Side-chain changes in a minibinder against ImmR

The target is the HTH-type transcriptional regulator ImmR from Bacillota, possibly just one domain of it: MNTNDLANRLKFLRAKANYTQSYVCSKIHLSRSSYSNYENGLRVPPLDILKLLAEFYDTSLDYLVGMTDCPEKYPFASAEMYLLFATCQDMASPALNEVLSYACYRKQMEKH

The starting design is a 73-residue minibinder: MSLEEREREREIRRLKRKQEYFVEKFEEYFRKARRARRAGEPEKARMAQRYASQAVDELLRVTDALNEVRARA

Predicted starting complex, target first:
Amino acid sequence: MNTNDLANRLKFLRAKANYTQSYVCSKIHLSRSSYSNYENGLRVPPLDILKLLAEFYDTSLDYLVGMTDCPEKYPFASAEMYLLFATCQDMASPALNEVLSYACYRKQMEKH
Amino acid sequence: MSLEEREREREIRRLKRKQEYFVEKFEEYFRKARRARRAGEPEKARMAQRYASQAVDELLRVTDALNEVRARA
Repeated sequence: MNTNDLANRLKFLRAKANYTQSYVCSKIHLSRSSYSNYENGLRVPPLDILKLLAEFYDTSLDYLVGMTDCPEKYPFASAEMYLLFATCQDMASPALNEVLSYACYRKQMEKH
Repeated sequence: MSLEEREREREIRRLKRKQEYFVEKFEEYFRKARRARRAGEPEKARMAQRYASQAVDELLRVTDALNEVRARA
């Protein structure tokens, strides 16, 4: 596990949520010094703390430790999403990029 | 809306745009670092990780600024 990757993802998740370190610590019952050390890469959180952080930020352990780029814990909210993932799984990058481009186009058309 | 409220809303929108920019930069460089490590390209990985770290630190600064502007009202 790369401690810098974990630290940077903790910073990223907190910043996206617009949370302070105080707020996070109060919600998961950690000392400010411990959380600060984790977020700055000075200490590795033990597994039980990693699980709490993953649950708090609604993400996966794999995302926190840098093993995936996908922050969603369960990316398949529907059977259609699972089928899309399964269909795309074997695609070469050029074809996958075309599917992604179309999905982005459709999402933009749904904006007001 | 008062002039002060209008100026505050403009500042919030500016900071949100910067926030979105650094979100994208962090994700871009984080992925690059991870891919370079998997490809056995350690120098590229170290450079990308450095940029990812810089991007998230900027993101934190912008986020703090955004929270401060919102709190001043």

The site centres on a target helix presenting D5, N8, R9, K11, F12, R14 and A15, flanked by loop residues including N18 and G66 to D69. Two binder helices lie across it. All structures and outcomes here are computed predictions, not measurements. Each variant is compared with the reference, the best design so far, which is initially the starting design.

The first change is V56E, in the binder's second helix, where valine rests against target N8, K11 and F12. With V56E, the binder is predicted to grip the target far worse. No reliable bound arrangement emerges. Burying a carboxylate beside F12 probably costs more than the nearby lysine can repay.

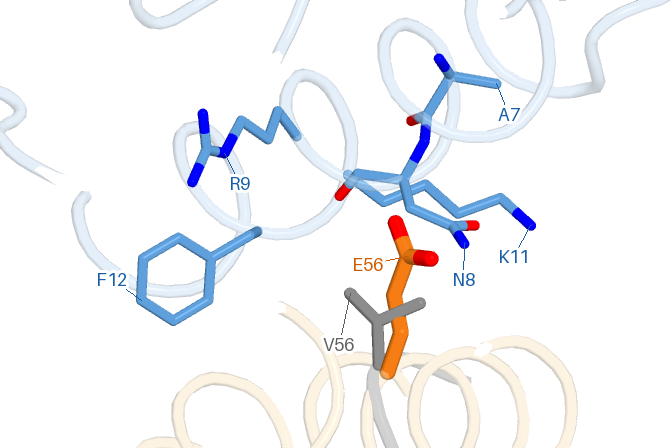
V56E laid onto the earlier design's pose near target N8, K11 and F12, with the old side chain gray, the new one orange and target residues blue. In every panel, a dashed line is a polar contact in that particular model; the text counts only contacts that most of the models share.

R37N replaces a first-helix arginine that forms a salt bridge with target D5. Introducing it decreases the predicted affinity, and the binder's placement becomes uncertain. Asparagine is short and neutral, so the likely cause is loss of a bridge that helps steady this particular reference.

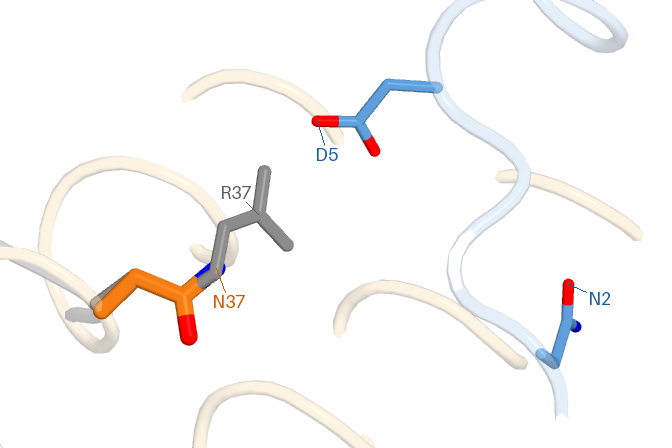
R37N with target N2 and D5.

R31I, also in the first helix, changes an arginine lying against target D69. The modelled complex is likely no different in strength from the reference. Isoleucine still meets D69, suggesting that the positive charge is dispensable. Nearby, binder F30 leaves target G66, while binder R34 loses target M67 and T68 and approaches the like charge of target R9, all at no evident net cost.

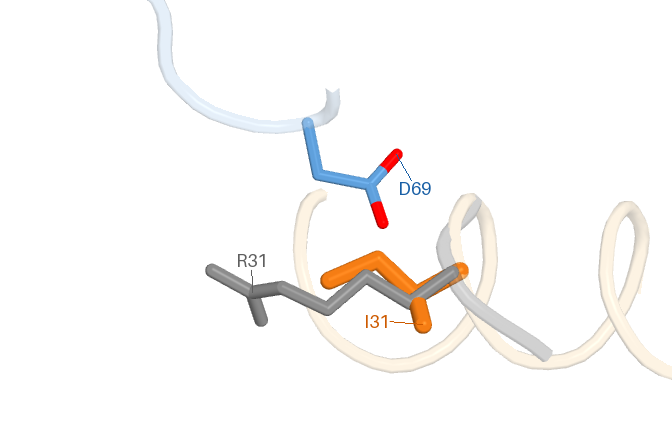
R31I with target D69.

D57N alters a second-helix aspartate that is salt-bridged to target K11. The prediction is that it improves binding. Asparagine keeps hold of K11 through a hydrogen bond. A neutral amide may be cheaper to strip of water, although the contacts alone do not explain the gain. This variant becomes the reference.

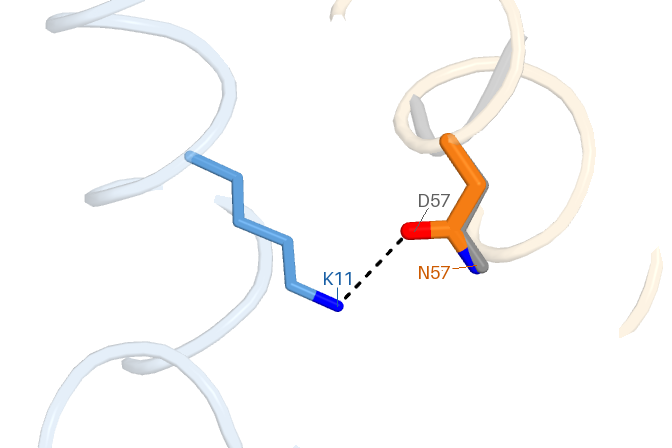
D57N with target K11.

One turn back, S53E replaces a serine that hydrogen-bonds to target N8. Carrying S53E, the binder is expected to attach with about equal firmness. Glutamate only grazes target N4 and N8, while binder R34 gains contact with target D69 and a hydrogen bond to the G66 backbone. Either the serine's bond is worth little or these shifts compensate. The change is not kept.

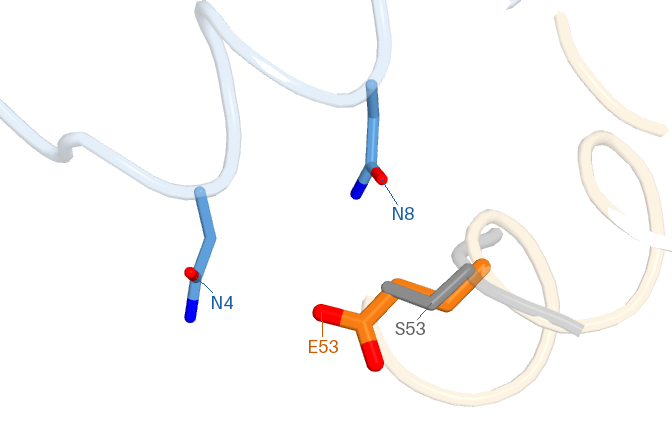
S53E with target N4 and N8.

A52L enlarges the neighbouring alanine, which just brushes target N8. Next to the reference, this variant is predicted to bind far worse. It finds no dependable docking position. There is probably no room for leucine, either against N8 or between the binder's own helices.

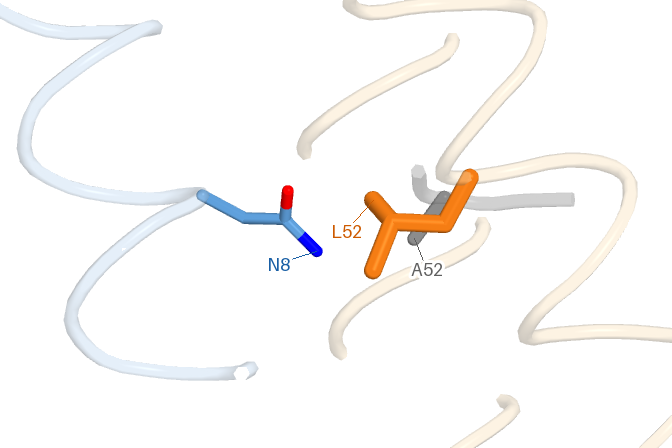
A52L with target N8.

L60Y changes a second-helix leucine that sits against target K11 and A15. With L60Y, the computed grip is far weaker. The model cannot place the binder with any certainty, and I suspect that the large, rigid ring does not fit this stretch of the target helix.

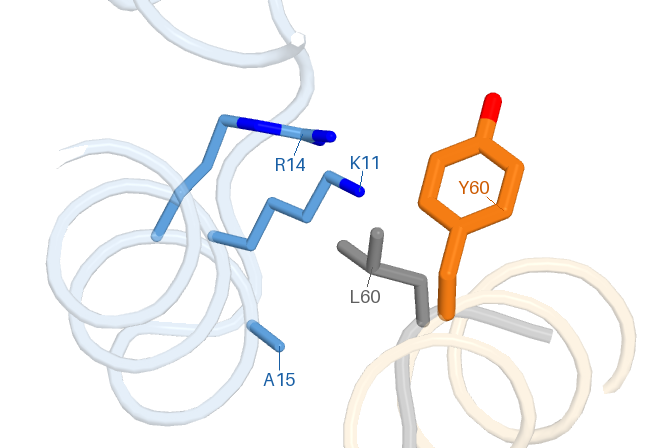
L60Y laid onto the earlier design's pose, with target K11, R14 and A15.

F30R replaces a first-helix phenylalanine that contacts target D5, R9 and G66. Introducing it sharply decreases the predicted affinity. No convincing complex results. Arginine might pair with D5, but it also brings a long, positive side chain close to target R9, where crowding and repulsion are both plausible.

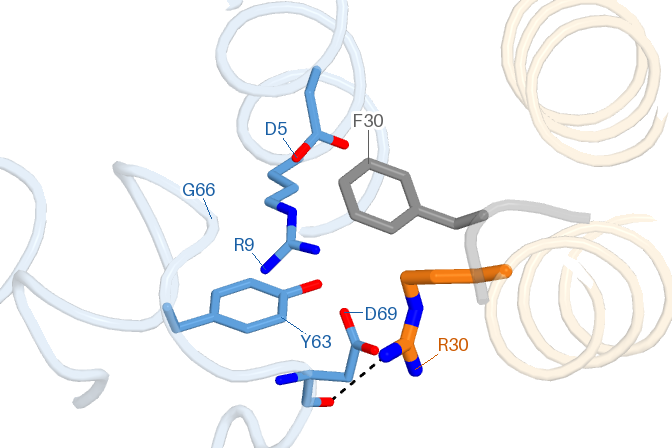
F30R with target D5, R9, Y63, G66 and D69.

F30Y adds just a hydroxyl to that same ring beside target D5, R9 and G66. The predicted complex is much looser than the reference, again without a well-defined binding mode. Such a large response to so small an addition suggests that phenylalanine already uses all the available space.

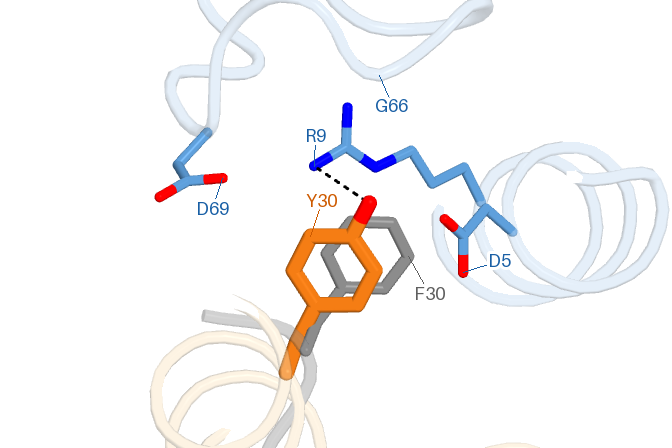
F30Y with target D5, R9, G66 and D69.

F30N puts a small amide in place of the ring against target D5, R9 and G66. By the prediction, it greatly improves binding. Asparagine only skims target D5, R9 and D69. Binder R34 gains a hydrogen bond to the target's G66 backbone, while binder R31 leaves D69 and binder R37 loses its bridge to D5. Taken with arginine and tyrosine, this suggests that the polar patch prefers less bulk, which may let the binder settle better despite the lost contacts. The reference now carries F30N and D57N.

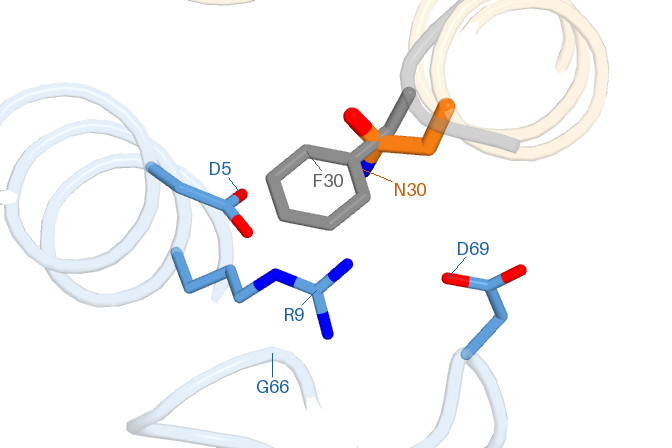
F30N with target D5, R9, G66 and D69.

S53T adds a methyl group to the serine bonded to target N8. Carrying it, the binder should attach about as firmly, according to the model. Threonine preserves the hydrogen bond, and its methyl apparently neither helps nor obstructs. Serine stays.

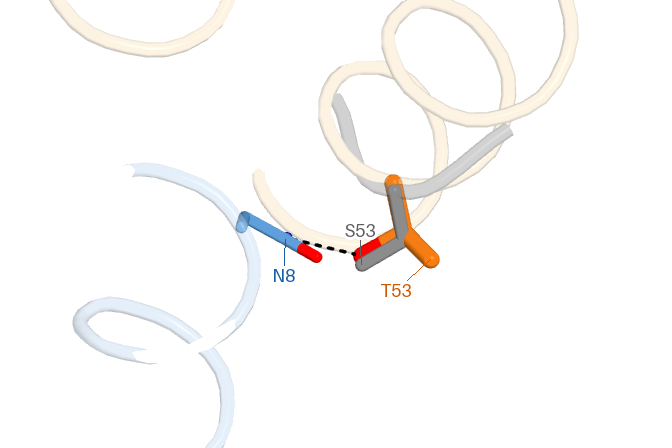
S53T with target N8.

R37Q changes an arginine that, in this reference, has no persistent contact with the target. The variant is predicted to bind about as well as the reference. Glutamine makes no lasting contact either. Binder R31 regains target D69, while binder R34 loses its salt bridge to D69 and binder N67 its hydrogen bond to the target's N18 backbone. The contrast with R37N probably reflects the background, since there is no longer a bridge to D5 to lose. The change is not carried forward.

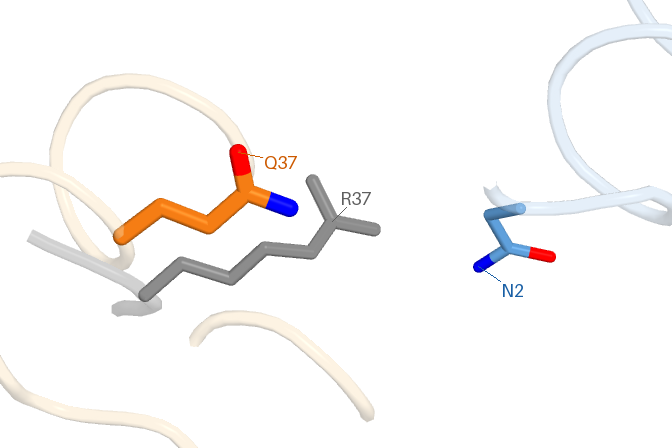
R37Q with target N2.

S53Y puts an aromatic ring in place of the serine that bonds to target N8. With S53Y, the modelled grip is worse. Tyrosine leans on N8 without the hydrogen bond, and binder R31 again touches target D69. Since glutamate gave up the same bond harmlessly, the ring's bulk is the likelier problem.

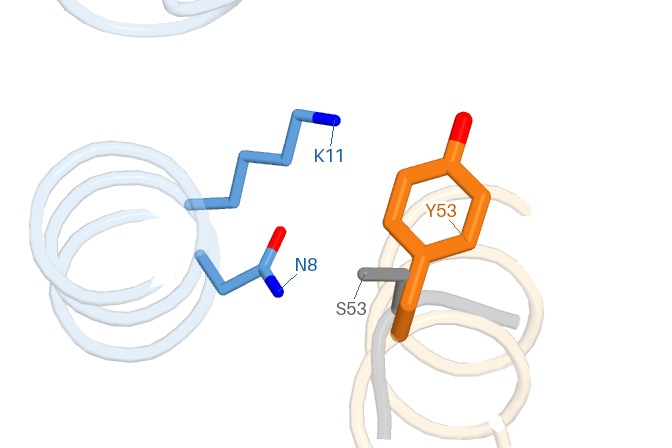
S53Y with target N8 and K11.

F26H changes a first-helix phenylalanine nestled against target N8, R9 and F12. Introducing it greatly decreases the computed affinity, and no trustworthy placement remains. Histidine is aromatic but smaller and more polar, and probably makes a poor substitute in the hydrophobic contact with F12.

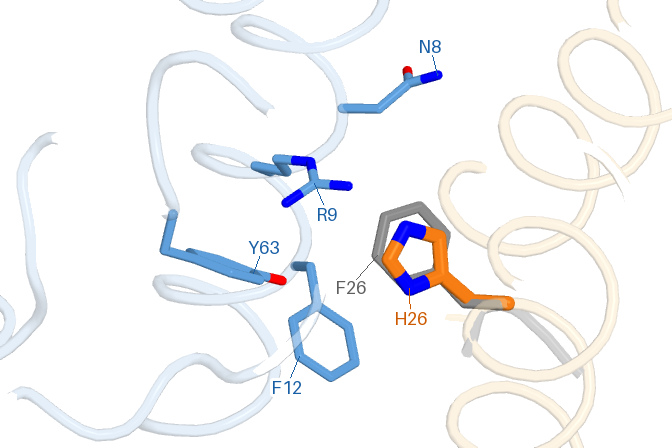
F26H laid onto the earlier design's pose, with target N8, R9, F12 and Y63.

F26E places an acid at that same position among target N8, R9 and F12. This complex is predicted to be far looser than the reference, with its geometry left uncertain. Any attraction to R9 seems insufficient to replace the ring. Both substitutions point to a need for a large nonpolar surface here.

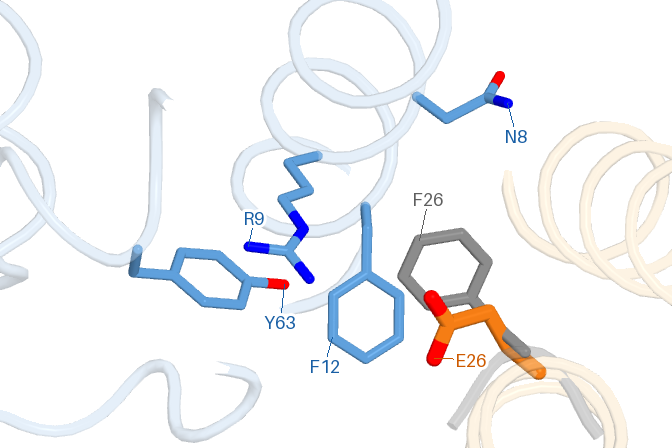
F26E with target N8, R9, F12 and Y63.

L60D replaces the leucine against target K11 and A15 with a short acid. It probably improves binding, the prediction says. Aspartate gives up A15, stays against K11 and forms a salt bridge with target R14. Unlike tyrosine, it is compact and complements these basic residues, which likely accounts for the gain. The change is kept.

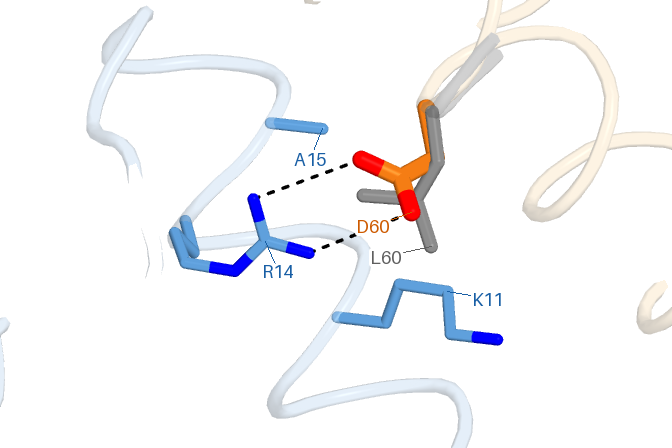
L60D with target K11, R14 and A15.

The best design overall combines F30N, D57N and L60D. It is predicted to bind far better than the start, with a confidently modelled interface: MSLEEREREREIRRLKRKQEYFVEKFEEYNRKARRARRAGEPEKARMAQRYASQAVNELDRVTDALNEVRARA

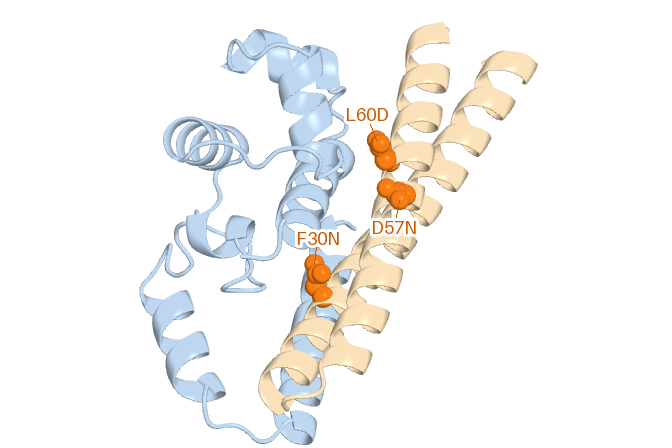
The whole final complex, with the target pale blue, the binder pale orange and the side chains that differ from the start as orange spheres.

The predictions favor a nonpolar centre around target F12, formed by binder F26 and V56 with the untested V23 and L59. Around it they favor compact polar side chains: asparagine at binder position 30 by target D5 and R9, asparagine at 57 for target K11, and aspartate at 60 for target R14. Binder 52 is best left small, while 53 accepts serine, threonine or glutamate. Position 31 tolerates isoleucine, and the arginine at 37 seems to matter only while it reaches target D5. Binder Q19, T63 and N67 meet target A15 or N18, R34 holds the G66 loop and Q49 bonds to N2, though none of these was varied. What the predictions warn against is polarity or charge at binder 26, an acid at 56, and added bulk at 30, 52 or 60, or a ring at 53.